The target is the MAGE domain of human melanoma-associated antigen 10.

Target sequence: IDEKVTDLVQFLLFKYQMKEPITKAEILESVIRNYEDHFPLLFSEASECMLLVFGIDVKEVDPTGHSFVLVTSLGLTYDGMLSDVQSMPKTGILILILSIVFIEGYCTPEEVIWEALNMMGLYDGMEHLIYGEPRKLLTQDWVQENYLEYRQVPGSDPARYEFLWGPRAHAEIRKMSLLKFLAKVNGSDPRSFPLWYEEA

Starting nanobody sequence: QVQLVESGGALVQPGGSLRLSCAASGFTFSIAEESWYRQAPGKEREWVAAIFVRNGRTSYEDSVKGRFTISRDDARNTVYLQMNSLKPEDTAVYYCARLELRGFLLPEYWGQGTQVTVSS

Computed backbone of the complex, before any changes:
Amino acid sequence: IDEKVTDLVQFLLFKYQMKEPITKAEILESVIRNYEDHFPLLFSEASECMLLVFGIDVKEVDPTGHSFVLVTSLGLTYDGMLSDVQSMPKTGILILILSIVFIEGYCTPEEVIWEALNMMGLYDGMEHLIYGEPRKLLTQDWVQENYLEYRQVPGSDPARYEFLWGPRAHAEIRKMSLLKFLAKVNGSDPRSFPLWYEEA
Amino acid sequence: QVQLVESGGALVQPGGSLRLSCAASGFTFSIAEESWYRQAPGKEREWVAAIFVRNGRTSYEDSVKGRFTISRDDARNTVYLQMNSLKPEDTAVYYCARLELRGFLLPEYWGQGTQVTVSS
């Protein structure tokens, strides 16, 4: 099962890179052959991985449920991929960081972000297979893409830094959509989070 | 894993004051919201007040605004509910809850409740 989930994720990533839709028939034939009875479980787990690790939604195209498209979560116009390089989408963690900054009042000490990333296996100074150098991603790449601002806390000595939403995040992401995303992942209703709901 | 223990519930006369405490223990994560809920007999549990653990921002249900104050002692990892000008309709079991953001997961933890009774 886990091996088949991994195979399906690799297949979905390939289709995303090629910008091609996917059919259930392709998946059954190419990836989970002989495991047709497990399709709902495998597809659900692979779709969750695409969403949470890579920031890619697997969306059903028609009401019969036999074809799907792959799009960036929350309508982001960025996925972190270079067209001529085999790289992986990197926006799953970006969505998490934007969620934390939103929840924390839109201005979040750097150390709070690192605490959350460490729980996800991402460490300052350590290369990650999917995300590369996390510090570069946070303080350079996503700042250059205008999703984050990284700035020194005024008057701090020694210097302390904080993250804010950048202008691209403000333009592309609605706070209620983010809250609904978190609720969906957790099988809950956004109204179950009173302070967070009020902020949206 | 995370445990919440309420205390301070008591019988108090109308117009009186009471302070509830909720101590959090275990491996807690600081990106979190802490809340007080209450449940009167025969009624559904209702939200009363909430506080963000790190930034301290608060919100209150309309019927308790101006009378109740939620606060935290970070060193003791404890949230409080100061209840002033108590009314008989405030009689309920008061529960604390903690909602943490751990990755994309939102684990929610609840205390056992503490009884507050407002009567003469």

Every structure described here, like every gain, loss or neutral effect, is a computational estimate and not a measurement.

The first step makes the mutation Phe29Lys in the binder's CDR1. The starting design, which serves as the baseline, cannot be placed reliably on the target, so Phe29 has no assignable contacts. The calculation disfavors the mutation, and it is dropped. The placement remains uncertain, leaving no structural explanation for the cost of trading a ring for a charge.

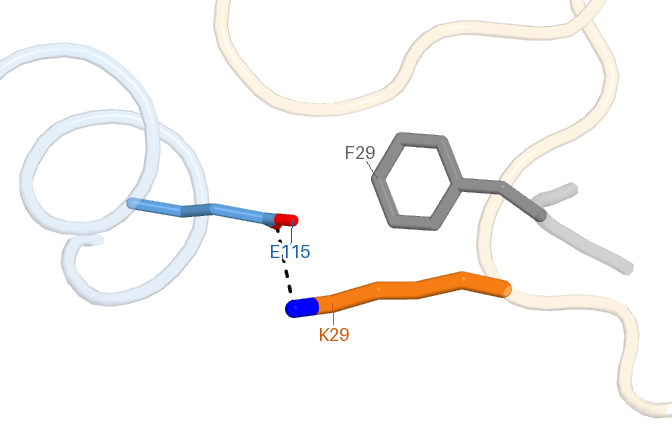
Phe29Lys near target Glu115, with the old binder laid onto the new pose, the old side chain gray, the new one orange and the target residue blue. The close-ups each come from a single predicted structure, whose polar contacts are dashed; the text follows the consensus of the predictions, so the two can differ.

Step two pairs Glu33Ile in CDR1 with Ile51Met in CDR2, removing a charge and straightening a branched side chain. Neither original residue has defined partners. The pair is expected to reduce affinity and is set aside. No dependable binding mode emerges, and the two effects cannot be separated.

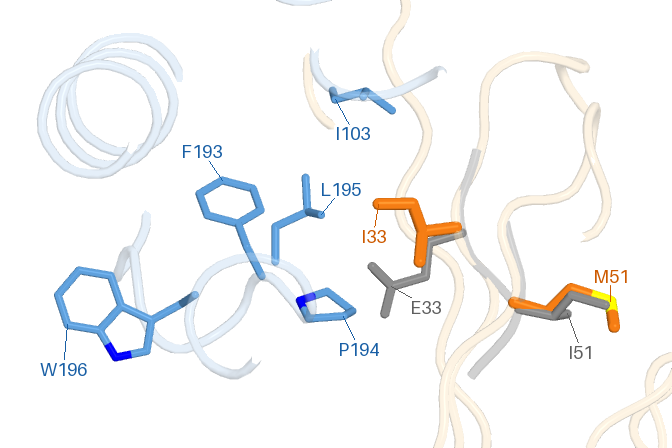
Glu33Ile and Ile51Met with target Ile103, Phe193, Pro194, Leu195 and Trp196.

Asn55Ser shortens a polar CDR2 residue whose contacts are likewise undefined. Predicted affinity is essentially unchanged, and the starting design remains the baseline. The smaller side chain does nothing to settle the binder's position.

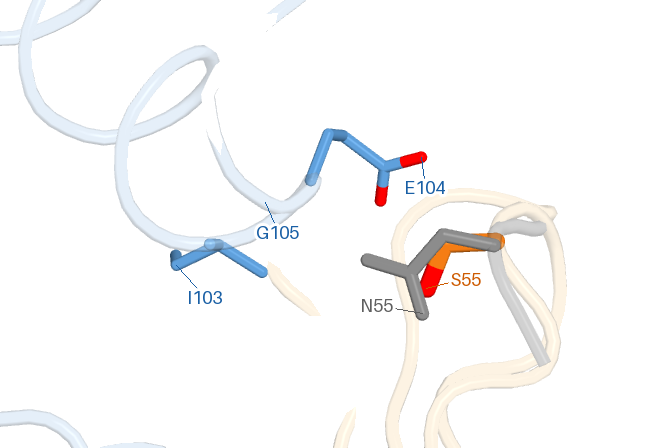
Asn55Ser with target Ile103, Glu104 and Gly105.

Step four replaces two aromatic residues, neither with assignable contacts, through Phe29Ser in CDR1 and Phe52Arg in CDR2. The calculation favors the pair, and both mutations enter the baseline. The binder now adopts a defined pose. Its Ser29 grazes target Glu115 and Met119, while its Arg52 donates a hydrogen bond to the backbone of target Ile103 and lies against target Ile103, Leu195 and Trp196. Arginine plausibly suits this spot by combining a hydrocarbon stem with a polar tip, although neither mutation can be credited alone.

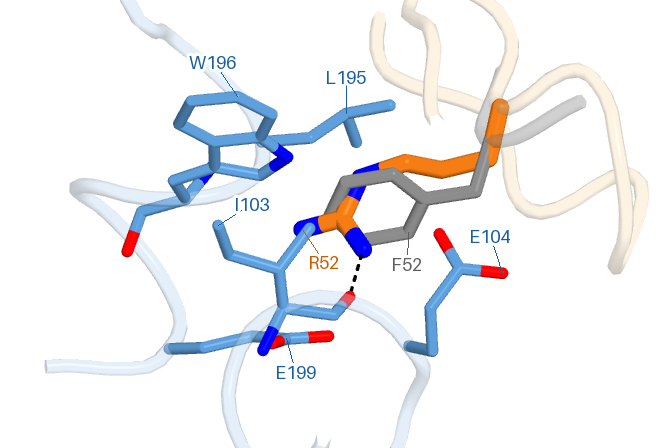
Phe52Arg with target Ile103, Glu104, Leu195, Trp196 and Glu199.

Next, Ser29Phe accompanies Glu33Met. In the baseline, Ser29 only brushes the target, whereas Glu33 rests against target Leu195 and hydrogen-bonds to its backbone. The combination is expected to reduce affinity sharply and is rejected. The defined pose is lost. Methionine cannot reproduce a carboxylate's hydrogen bonding, which may matter, but this step does not distinguish that effect from the return of phenylalanine.

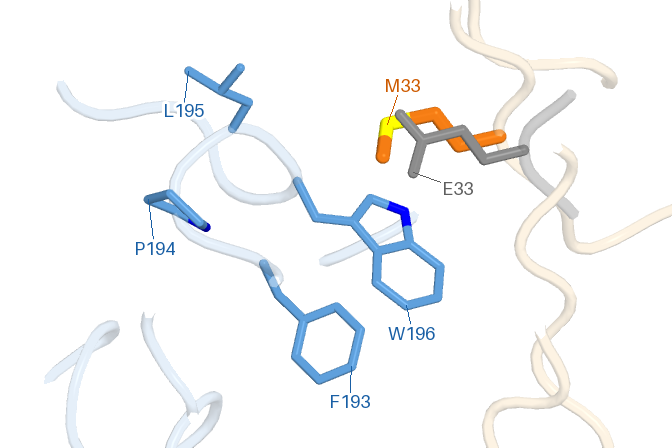
Glu33Met with target Phe193, Pro194, Leu195 and Trp196.

Ala50Trp enlarges a CDR2 residue whose methyl group sits against target Leu195. It is strongly disfavored by the calculation, so alanine stays. The variant has no reliable placement, probably because an indole ring cannot fit where the two surfaces approach so closely.

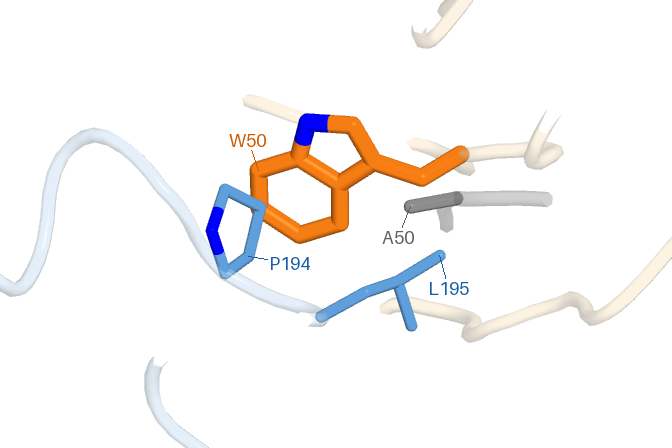
Ala50Trp with target Pro194 and Leu195.

Step seven makes Glu33Arg alone, reversing the charge of the residue that contacts target Leu195 and its backbone. A large reduction in affinity is expected, and the baseline stands. The binding mode again becomes uncertain. Arginine is longer than glutamate and donates hydrogen bonds where glutamate accepts them, so both size and polarity may be mismatched.

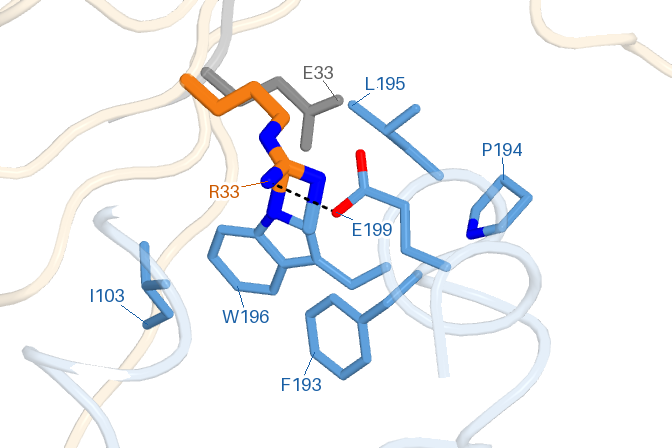
Glu33Arg with target Ile103, Phe193, Pro194, Leu195, Trp196 and Glu199.

In CDR3, Arg102Trp replaces a residue in glancing contact with target Met119. The mutation is probably disfavored by the calculation and is not kept. Tryptophan lies more fully against that methionine, but binder Arg52 loses its packing against target Trp196, and binder Arg54 its packing against target Glu104. The local gain may come at the price of a poorer fit in CDR2.

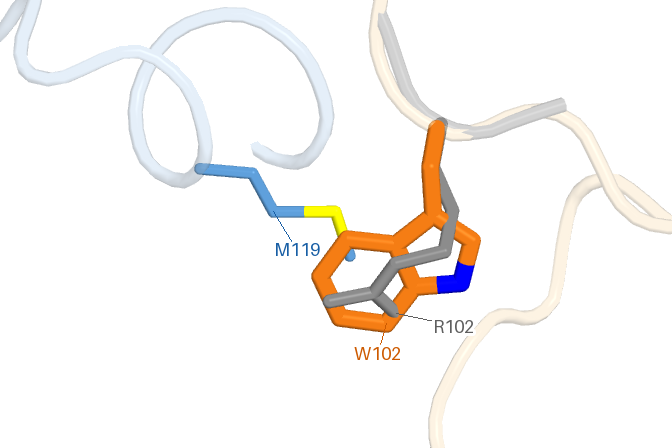
Arg102Trp with target Met119.

Step nine combines Ile31Asn and Glu33Leu in CDR1. Binder Ile31 nestles against target Ile100, Glu104 and Val112, and binder Glu33 meets target Leu195. The calculation strongly disfavors the pair, which is discarded. No trustworthy pose remains. Putting an amide on a largely nonpolar patch could be responsible, as could removing the carboxylate.

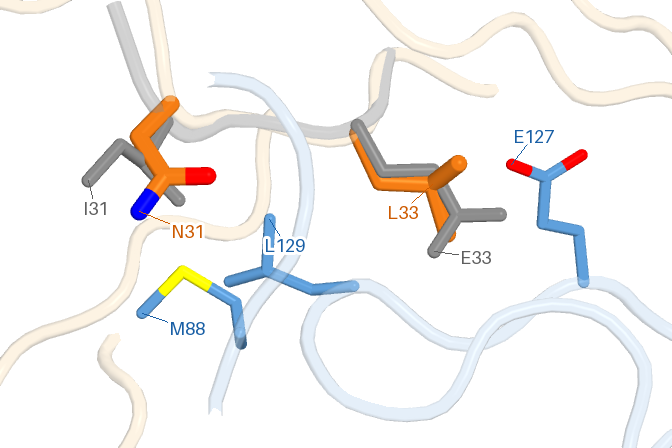
Ile31Asn and Glu33Leu with target Met88, Glu127 and Leu129, the old binder laid onto the new pose.

Arg52Tyr and Arg57Val together remove two positive charges from CDR2. Arg52 contacts target Ile103, Leu195 and Trp196, while Arg57 lies along target Leu195 and forms a salt bridge with target Glu199. These mutations are expected to reduce affinity, and both arginines stay. The variant cannot be positioned with confidence. Weaker attraction to an acidic stretch of the target is a reasonable explanation, though each mutation's share is unknown.

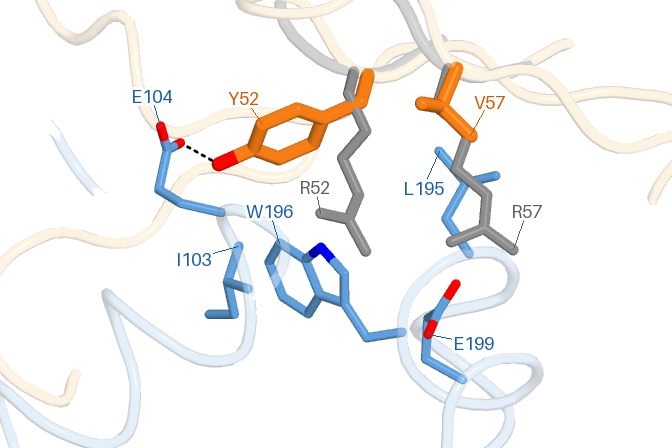
Arg52Tyr and Arg57Val with target Ile103, Glu104, Leu195, Trp196 and Glu199.

Glu33Val puts a short, branched side chain in place of the glutamate that hydrogen-bonds to the backbone of target Leu195. It is heavily disfavored by the calculation and is not adopted. The pose is once more undefined. Since valine and arginine are each costly alone, the position seems to need something particular to glutamate, perhaps its combination of reach and negative charge.

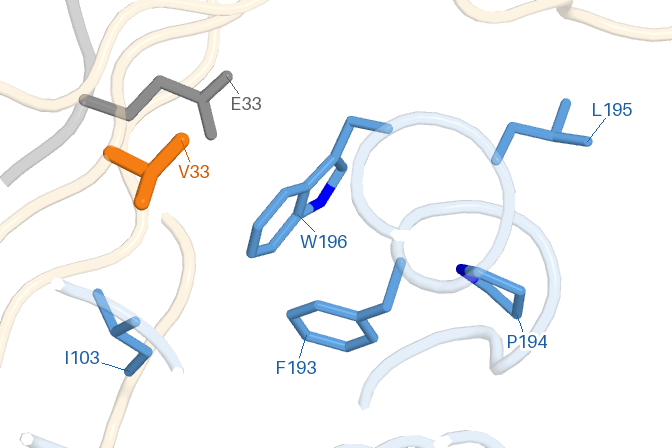
Glu33Val with target Ile103, Phe193, Pro194, Leu195 and Trp196.

Step twelve introduces Pro107Tyr at a CDR3 position with no persistent target contact. The mutation is expected to enhance affinity and joins the baseline. Tyrosine makes no lasting contact either, but binder Arg102 now settles against target Met119. The benefit is presumably indirect: removing proline's backbone constraint may let the loop sit differently.

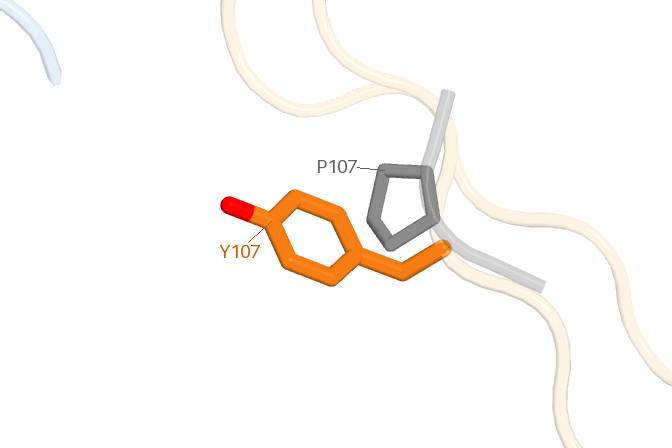
Pro107Tyr, with no target residue near enough to be drawn.

Ser29Tyr and Arg52Phe follow. In this baseline, Ser29 skims target Glu115 and Met119, and Arg52 touches target Leu195 while hydrogen-bonding to the backbone of target Ile103. The calculation is indifferent to the pair, so the baseline holds. Tyr29 lies against target Glu115 and Met119, and Phe52 against target Ile103, Leu195 and Trp196. Elsewhere, CDR3 gains packing, binder Asn55 shifts its hydrogen bond from the backbone of target Glu104 to that of Ile103, and binder Glu33 loses its bond to target Leu195. Added nonpolar contact may offset the lost hydrogen bonds.

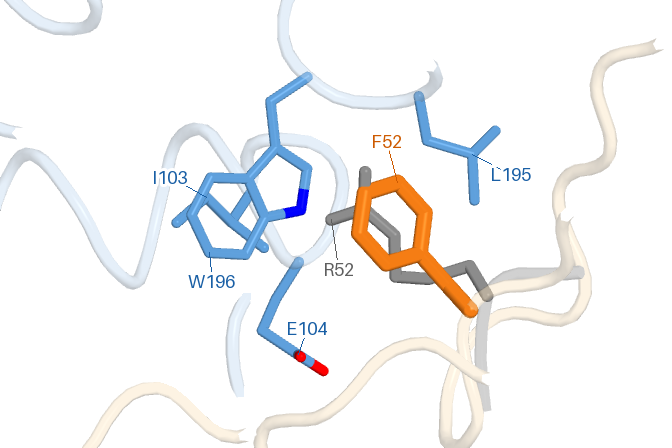
Arg52Phe with target Ile103, Glu104, Leu195 and Trp196.

Step fourteen joins Ser30Lys in CDR1 to Phe104Met in CDR3. Ser30 hydrogen-bonds to target Glu115. Phe104 sits among target Leu52, Ile95, Leu96 and Phe181, with its backbone bonded to target Asn186. Affinity is expected to fall steeply, and neither mutation is retained. The binder loses its defined position. Flexible methionine may fill the hydrophobic pocket less well than a ring, and lysine may be too long to replace serine's bond, but the effects are not isolated.

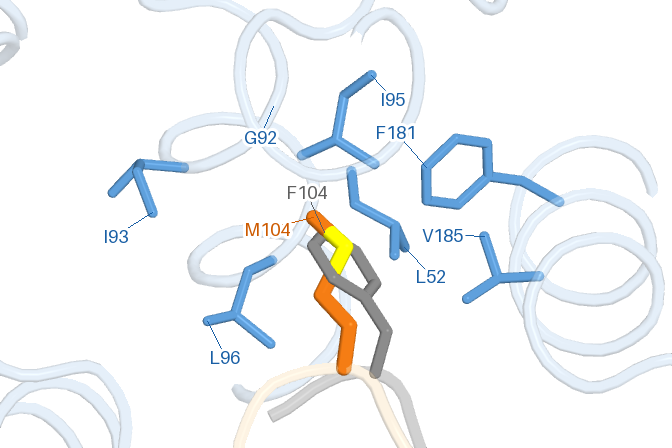
Phe104Met with target Leu52, Ile95, Leu96, Phe181 and their neighbors.

Ser59Tyr in CDR2 comes with Leu106Ile in CDR3. Ser59 touches target Leu195 and hydrogen-bonds to target Glu198. Leu106 rests on target Asn186, Phe193 and Trp196, bonding to the asparagine through its own backbone. The computed effect is neutral, and the baseline is unchanged. Tyr59 still meets target Leu195 but bonds to target Glu199 instead, while Ile106 preserves leucine's contacts. Binder Glu33 redirects its hydrogen bond to target Trp196, and binder Leu101 gains packing as binder Trp47 and Arg52 lose some. These exchanges appear to balance.

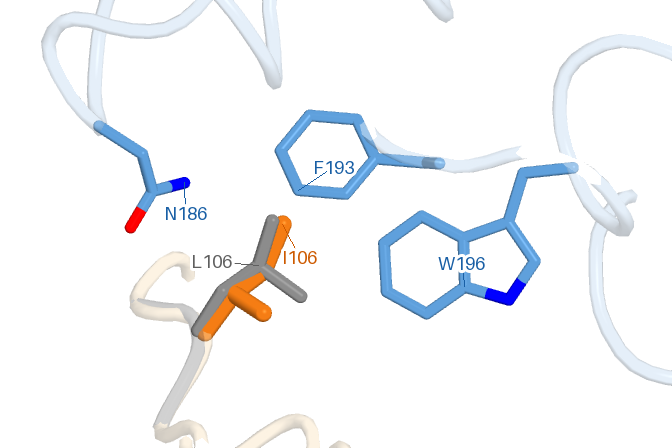
Leu106Ile with target Asn186, Phe193 and Trp196.

Asn55Thr alters the CDR2 residue that hydrogen-bonds to the backbone of target Glu104. The calculation favors it, and it is carried into the baseline. Threonine only brushes that glutamate, and binder Glu33 also loses its bond to target Leu195, so the contacts do not explain the gain. Threonine's branching might help shape the loop, although the neutral result for unbranched serine comes from a different baseline.

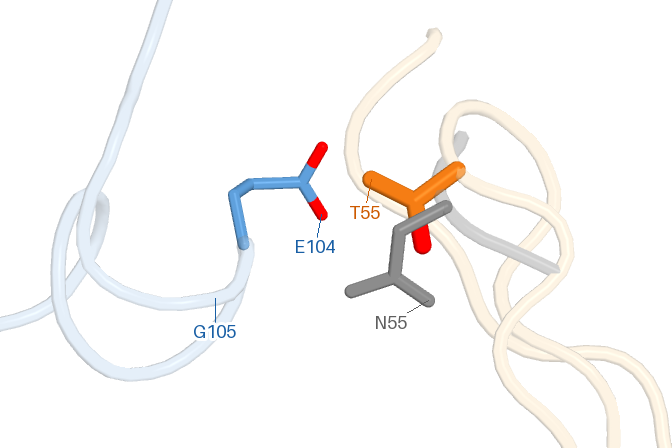
Asn55Thr with target Glu104 and Gly105.

Step seventeen makes Ser29Phe alone, where serine lightly touches target Glu115 and Met119. No appreciable change in affinity is expected, and serine is kept. The ring lies against both residues, binder Arg57 adds a hydrogen bond to the backbone of target Leu195 and a salt bridge to target Glu198, and binder Leu101 reaches target Ile103. More contacts thus need not improve the prediction. This tolerance also suggests that Glu33Met causes the loss in step five, though the baselines differ.

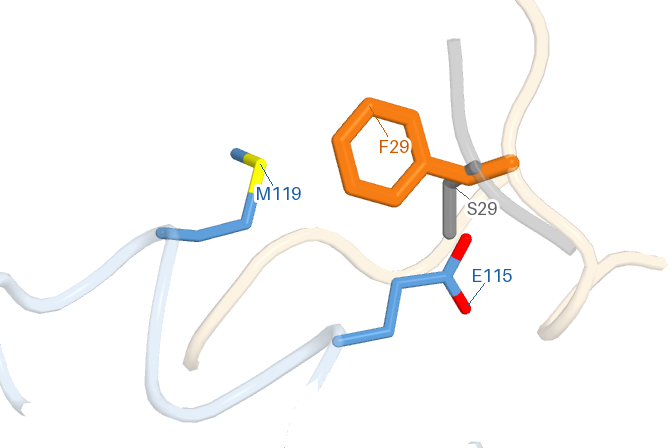
Ser29Phe with target Glu115 and Met119.

Glu33Arg is then combined with Arg52Ala. Both original residues touch target Leu195, and Arg52 now forms a salt bridge with target Glu104. The calculation strongly disfavors the pair, and the baseline stays. No reliable pose survives. Removing the arginine at binder position 52 apparently does not make one acceptable at 33, and it sacrifices the salt bridge as well.

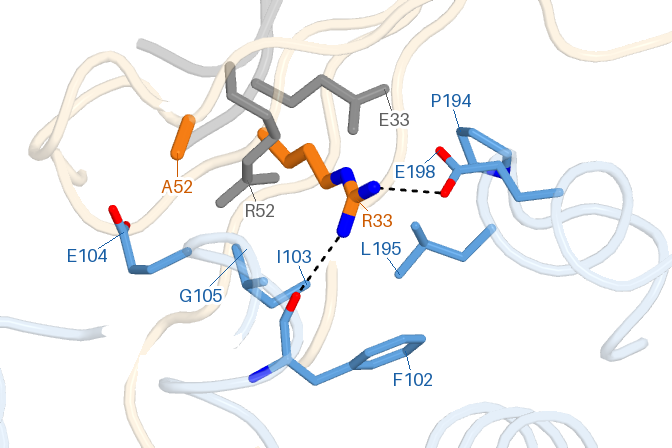
Glu33Arg and Arg52Ala with target Ile103, Glu104, Pro194, Leu195, Glu198 and their neighbors.

Leu105Asn and Leu106Gln place two amides in CDR3. Leu105 makes marginal contact with target Val185 and Asn186, while Leu106 lies on target Asn186, Phe193 and Trp196. Predicted affinity stays about level, and the leucines remain. Asn105 grazes target Asn186, and Gln106 keeps leucine's packing partners and backbone hydrogen bond, although binder Phe104 loses contact with target Ile95. The tolerance likely arises because position 105 is peripheral and position 106 acts partly through its main chain.

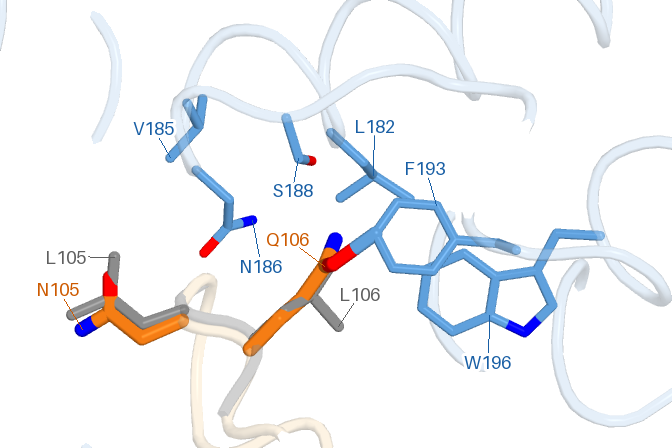
Leu105Asn and Leu106Gln with target Val185, Asn186, Phe193, Trp196 and their neighbors.

The best design overall carries Phe29Ser, Phe52Arg, Asn55Thr and Pro107Tyr. The calculation favors it by a wide margin over the starting nanobody, and its interface is predicted with moderate confidence.

Final nanobody sequence: QVQLVESGGALVQPGGSLRLSCAASGFTSSIAEESWYRQAPGKEREWVAAIRVRTGRTSYEDSVKGRFTISRDDARNTVYLQMNSLKPEDTAVYYCARLELRGFLLYEYWGQGTQVTVSS

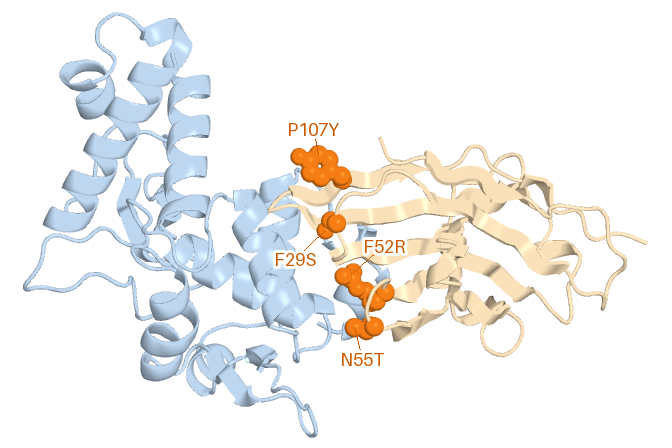
The whole final complex, with the target pale blue, the binder pale orange and the side chains that differ from the start as orange spheres.

Against this target, the predictions favor a binder that covers several nonpolar patches and pairs with the acidic residues beside them. In CDR3, aromatic Phe104 occupies the pocket of target Leu52, Ile95, Leu96 and Phe181. Binder Leu99 and Leu106 cover target Phe193 and Trp196, and the binder's backbone at 104 and 106 bonds to target Asn186. In CDR1, hydrophobic Ile31 covers target Ile100 and Val112, and small, polar Ser30 bonds to target Glu115.

Target Leu195 is surrounded by binder Glu33, Ala50, Arg52 and Ser59, with framework Trp47 on the adjacent target Pro194. The clearest preferences lie here: glutamate at 33, even though its hydrogen bond to the target backbone is dispensable, and alanine over a bulky ring at 50. Binder Arg52 and Arg54 pair with target Glu104, and binder Arg57 with target Glu199, although phenylalanine at 52 is tolerated alongside tyrosine at 29. Threonine at 55 and tyrosine at 107 are favored despite little or no direct contact.

The predictions argue against hydrophobic or positive residues at binder position 33, bulk at 50 and probably tryptophan at 102. Paired mutations also suggest caution at 30, 31, 57 and 104. Positions 29, 59, 105 and 106 leave more room for variation in the established pose, but the alternatives tried in that pose bring no predicted gain in affinity.